Scientist: The target is an ATP-dependent RNA helicase from Gammaproteobacteria, possibly just one domain. Its site spans helices, strands and loops, mixing glycines with hydrophobic and charged residues.

The target sequence is: MRPARQPLLPLAAEMATLCIDGGKKAKMRPGDILGALTGDIGLDGADIGKINVHPMHVYVAVRQAVAQKACKQLQNGKIKGKSCRVRLLK

The starting nanobody, numbered sequentially along the chain, is: QLQLVESGGGLVQAGGSLRLSCTASGSIGDAGWFRQGPGKEREFVAYISSSGGSTYYADSVKGRFTISRDNAKNTLYLQMNSLKSEDTAVYYCAAFDLFPIGKWVWGKGTRVTVSS

Predicted structure:
Amino acid sequence: MRPARQPLLPLAAEMATLCIDGGKKAKMRPGDILGALTGDIGLDGADIGKINVHPMHVYVAVRQAVAQKACKQLQNGKIKGKSCRVRLLK
Amino acid sequence: QLQLVESGGGLVQAGGSLRLSCTASGSIGDAGWFRQGPGKEREFVAYISSSGGSTYYADSVKGRFTISRDNAKNTLYLQMNSLKSEDTAVYYCAAFDLFPIGKWVWGKGTRVTVSS
């Protein structure tokens, strides 16, 4: 695997990645994730970046300033009516 | 800066239909419709992939609402049929602006009122 190219612009350095267990196998949809983050948790849409739904995980970029809050509140909340493990990746 | 403008809201009787439009000032990636009812939090309604190949709906609107897009016109649509009083809300479009890393951008909303 080739190493990544140069680091991204400063804006990318302001983002962190949440990893949410579940994914397509748990019938999670991108709108469920965006809705949970902007509704229940109250994040601004500008705090939320790319949402990628994989078979067993969802990865979502969030601004670093809200990353710990988002992670903790998602862990304590529900997506599609179910509690989910959520990790903040580095 | 990407701008989104919703239109098509209004007053409609229960059982009726409305079609919402969201016109973007430029190309948009994944996009969706969300709504906020009186005294409620904003909730997911419908979501469509950038190509239009995948669509997703909240359970409360499945079978009644259809999301679509016309990428040549940078326009997102929501066809709302069999409307219920519970569908009364301000409807917002949201779209992923791809430049440079990408972020979600929201429109100002259009009001839909469903009377019984």

Colleague: Every structure and binding effect we discuss is predicted, and none is measured. Each mutant is compared with the parent sequence, the best design so far.

Scientist: What does K103L, in the binder's CDR3 loop, do to the strength of the complex?

Colleague: It is predicted to strengthen it. Lysine only grazes target Ala46 and Ile48, whereas leucine rests against target Met15, probably a better hydrophobic match. K103L joins the parent sequence.

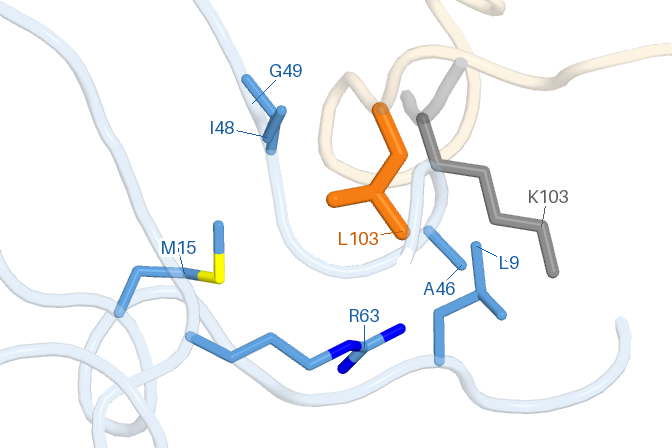
K103L near target Met15, Ala46 and Ile48, with the old side chain gray, the new one orange and target residues blue. Each close-up shows one of several predicted models, with close polar atoms joined by dashes; the text counts only contacts that most of the models share.

Scientist: Is binding preserved, improved or reduced following F96Q+W104T, both in CDR3?

Colleague: Greatly reduced, by prediction. Binder Phe96 normally covers target Gly49 and Lys50, while binder Trp104 lies against target Leu34 and Ile48, pairing backbones with the latter. The mutant has no reliable placement, and either lost ring could be responsible.

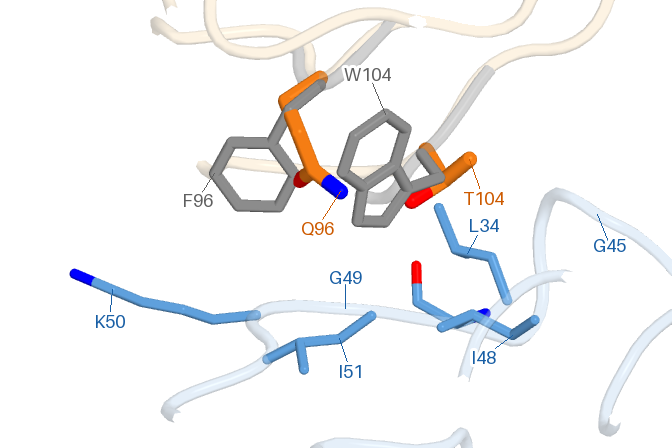
F96Q+W104T overlaid on the parent's pose, near target Leu34, Ile48, Gly49 and Lys50.

Scientist: What consequence does Y47L, at the edge of CDR2, have?

Colleague: Predicted binding becomes weaker. Tyrosine spans Pro30 and Gly31 on a target helix, but leucine reaches only Pro30, and binder Tyr56 loses its hydrogen bond to that glycine. A flat ring probably covers the exposed backbone better.

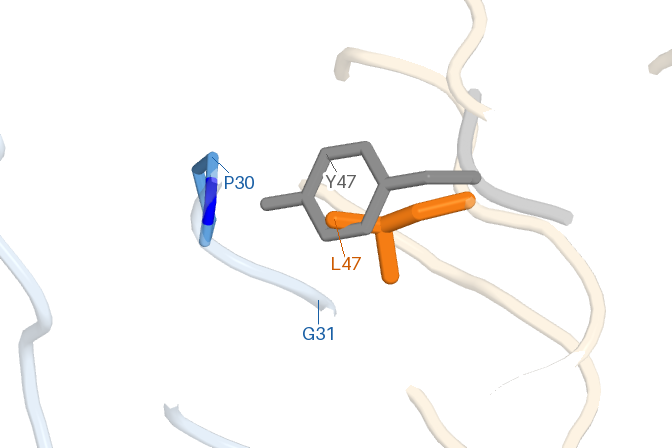
Y47L beside target Pro30 and Gly31.

Scientist: Does L103P+W104T hold the target more firmly than the parent sequence does?

Colleague: No, far less firmly in the prediction. The side chains that meet target Met15, Leu34 and Ile48 are replaced together, and no dependable arrangement emerges to separate their effects.

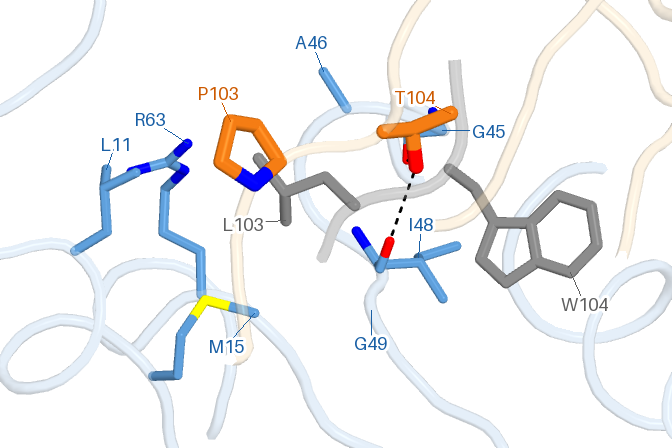
L103P+W104T near target Met15, Ile48 and Gly49.

Scientist: Does P100L+W104Y leave binding intact?

Colleague: No, it severely impairs predicted binding, leaving the docking uncertain. Binder Pro100 has no lasting contact to lose. Tyrosine may be too small to replace tryptophan against target Leu34 and Ile48, though removing proline could also loosen the loop.

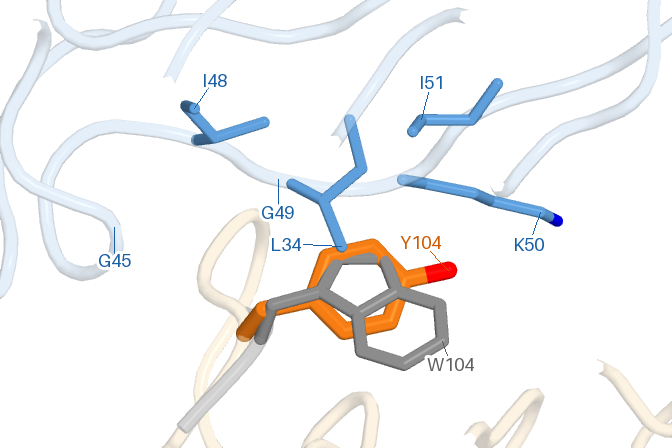
W104Y near target Leu34, Ile48 and Gly49.

Scientist: What does Y47S+F99E do to the complex?

Colleague: It is expected to weaken it greatly. Little serine loses tyrosine's hold on target Pro30 and Gly31. Binder position 99 makes no consistent contact either way, but its new charge may contribute.

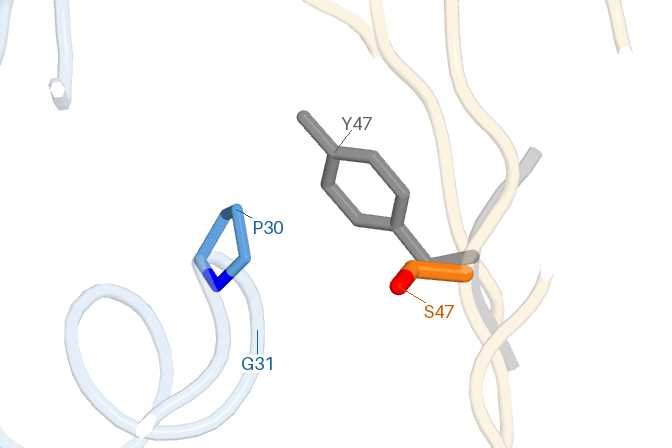
Y47S beside target Pro30 and Gly31.

Scientist: Is binding preserved, improved or reduced with L103P alone?

Colleague: Sharply reduced in the model, with no trustworthy pose. Proline removes the leucine that meets target Met15 and may distort the backbone beside binder Trp104. The damage needs no accompanying W104T.

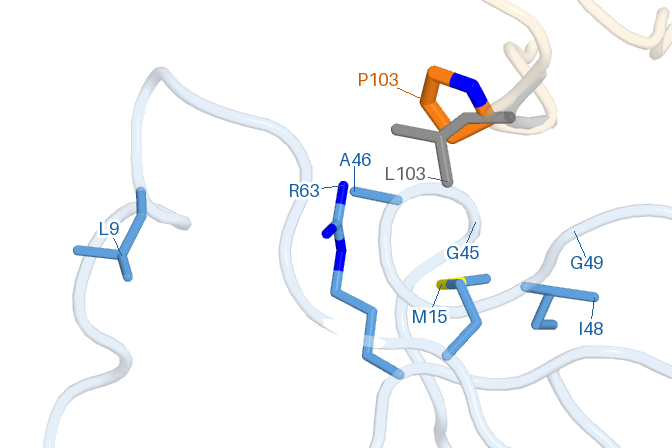
L103P near target Met15, Ala46 and Ile48.

Scientist: What consequence does F99N+P100Y have?

Colleague: Computed binding becomes weaker. Neither CDR3 position steadily touches the target, before or after. Other contacts come and go, with binder Tyr56 losing its bond to target Gly31 and binder Trp106 leaving target Gly45, so the effect seems indirect.

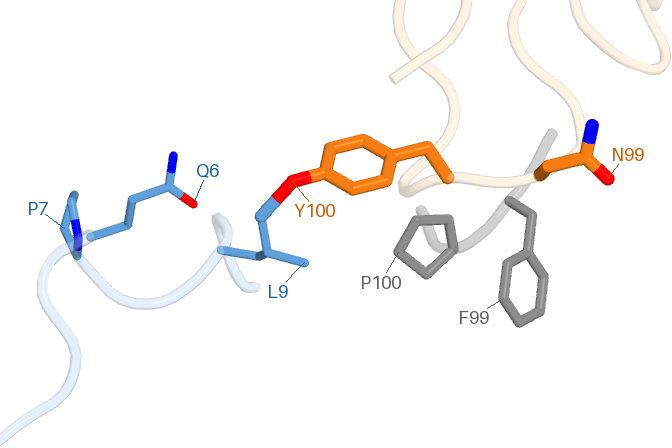
F99N+P100Y near target Gln6, Pro7 and Leu9.

Scientist: I'm curious whether L98P+G102D leaves the target more firmly bound.

Colleague: Yes, more firmly, by prediction, and both changes enter the parent sequence. The contacts don't explain why: binder position 98 still has no steady partner, and 102 still only brushes target Gly49 and Lys50. Proline might stiffen CDR3, or aspartate might attract the lysine.

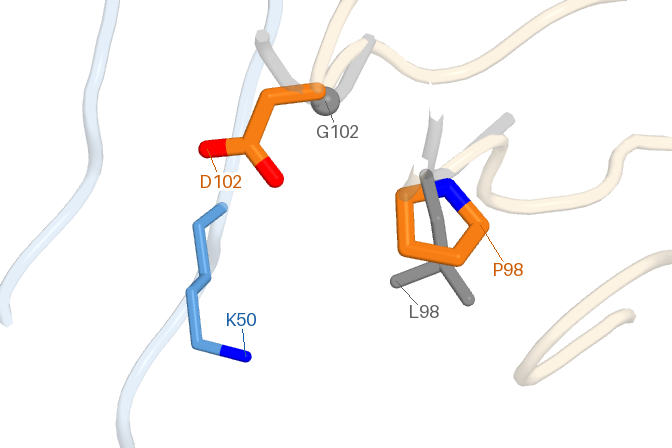
L98P+G102D with target Lys50.

Scientist: Does F96E+I101Y leave binding intact?

Colleague: No, modelled binding suffers badly. Glutamate gives up phenylalanine's packing against target Gly49 and Lys50, despite the lysine's opposite charge. Tyrosine meets target Ala12, where isoleucine skimmed target Leu11. Losing the ring at 96 is a plausible cause, but it isn't isolated.

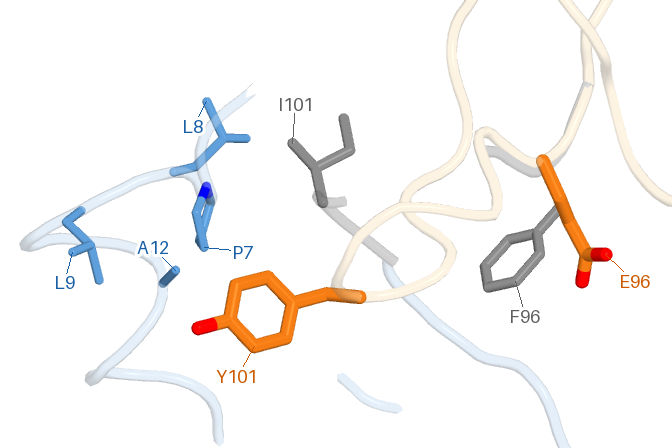
F96E+I101Y, with the old binder overlaid on the new pose, near target Leu9 and Ala12.

Scientist: What does Y47W+D102G do to the strength of the complex?

Colleague: It strengthens it in the prediction, and both changes carry forward. In this parent, binder Tyr47 touches only target Pro30, while tryptophan's broader ring also covers Gly31. The restored binder Gly102 makes only glancing contacts. That suggests tryptophan helps and aspartate is dispensable, though neither change is tested alone.

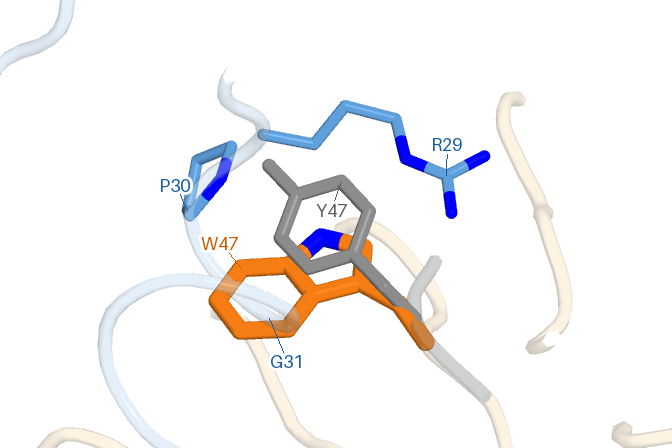
Y47W beside target Arg29, Pro30 and Gly31.

Scientist: Is binding preserved, improved or reduced following W104N?

Colleague: Predicted binding is drastically reduced, with no convincing docking. Tryptophan contacts target Leu34, Ile48 and Gly49 and hydrogen-bonds to the backbone of the last two. Small, polar asparagine presumably cannot fill that space or support the backbone pairing.

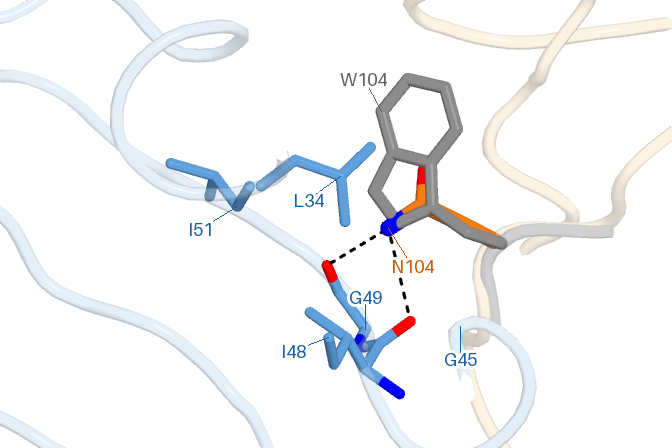
W104N near target Leu34, Ile48 and Gly49.

Scientist: What consequence does F99G have?

Colleague: Essentially none is predicted, so the parent sequence stays. Neither residue holds onto the target, which may be why this ring is expendable. Binder Ile101 slips off target Leu11 at no evident cost.

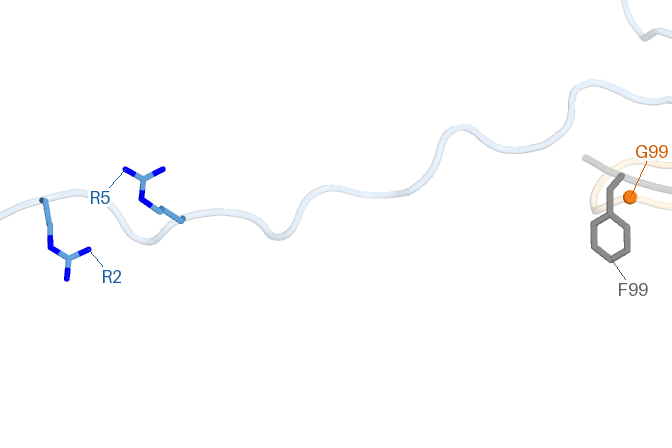
F99G with target Arg2 and Arg5.

Scientist: Is the target held more firmly with Y56F+L103D?

Colleague: No, much less firmly, as computed. Phenylalanine touches target Arg29 and Pro30 but lacks tyrosine's hydroxyl, and the hydrogen bond to target Gly31 disappears. Aspartate trades leucine's contact with target Met15 for Ala46, putting charge where a hydrophobic group seems preferred. Either change could matter.

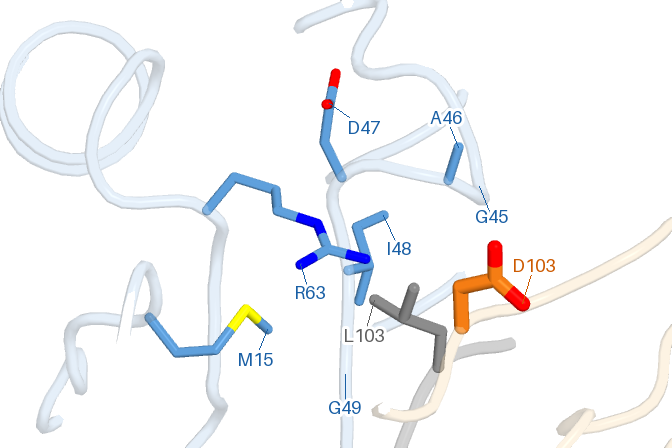
L103D near target Met15, Ala46 and Asp47.

Scientist: Does F96L leave binding intact?

Colleague: No, it impairs predicted binding. Leucine still meets target Gly49 and Lys50, but probably fits that strand less well than a flat ring. Contacts with target Thr38 and Leu11 also vanish, and a new salt bridge from binder Asp30 to target Lys50 doesn't compensate.

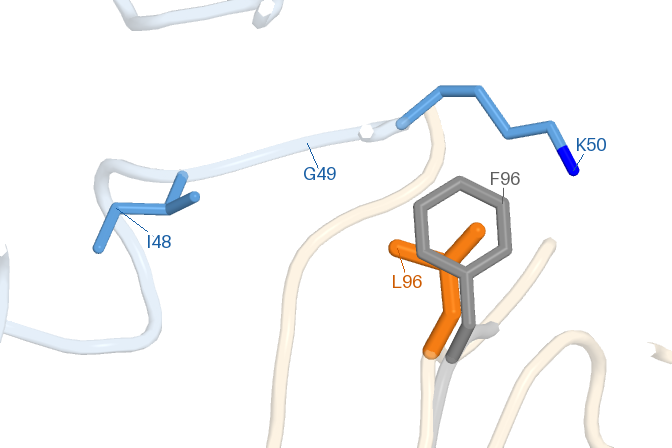
F96L beside target Ile48, Gly49 and Lys50.

Scientist: What does F96W+W104S do to the complex?

Colleague: It greatly weakens the modelled complex, which has no reliable pose. Serine removes the large ring against target Leu34, Ile48 and Gly49. Enlarging binder Phe96, which faces target Gly49 and Lys50, offers no rescue, though its separate effect is unknown.

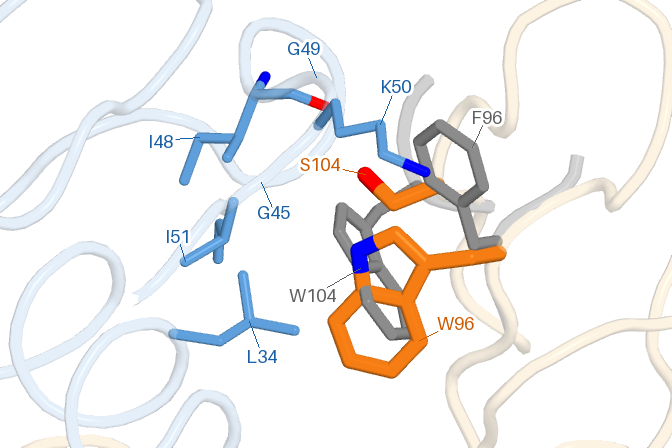
F96W+W104S overlaid on the parent's pose, near target Leu34, Ile48, Gly49 and Lys50.

Scientist: Which design is best overall?

Colleague: The one carrying Y47W+L98P+K103L, predicted to bind far better than the start, with a confidently modelled interface.

Its sequence is: QLQLVESGGGLVQAGGSLRLSCTASGSIGDAGWFRQGPGKEREFVAWISSSGGSTYYADSVKGRFTISRDNAKNTLYLQMNSLKSEDTAVYYCAAFDPFPIGLWVWGKGTRVTVSS

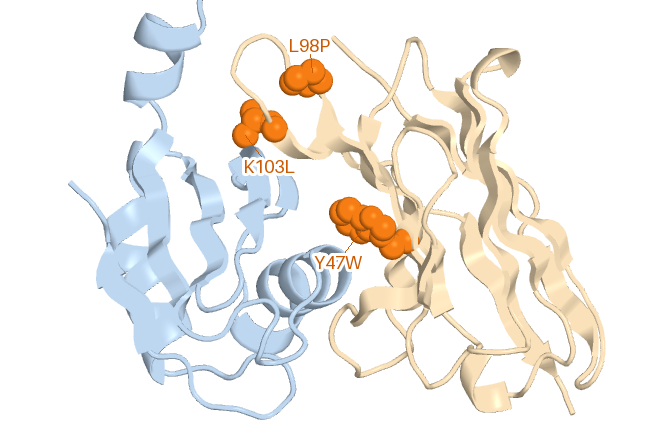
The whole final complex, with the target pale blue, the binder pale orange and side chains that differ from the start as orange spheres.

Scientist: So what does this target want from a binder?

Colleague: The predictions favor aromatic rings over its glycines and neighboring side chains. Binder Trp104 is central, covering target Leu34, Ile48 and Gly49 and bonding to the backbone there. Binder Phe96 suits target Gly49 and Lys50, and a broad ring at binder position 47 suits target Pro30 and Gly31. Binder Leu103 supplies a hydrophobic partner for target Met15. The binder's Tyr56 and Pro98 also belong to the favored design, although their evidence comes from paired changes.

The predictions disfavor shrinking binder position 104, putting proline or probably charge at 103, and replacing the rings at 47 or 96, even with leucine. Position 99 tolerates glycine, but CDR3 residues without steady target contacts can still shift predicted binding in either direction.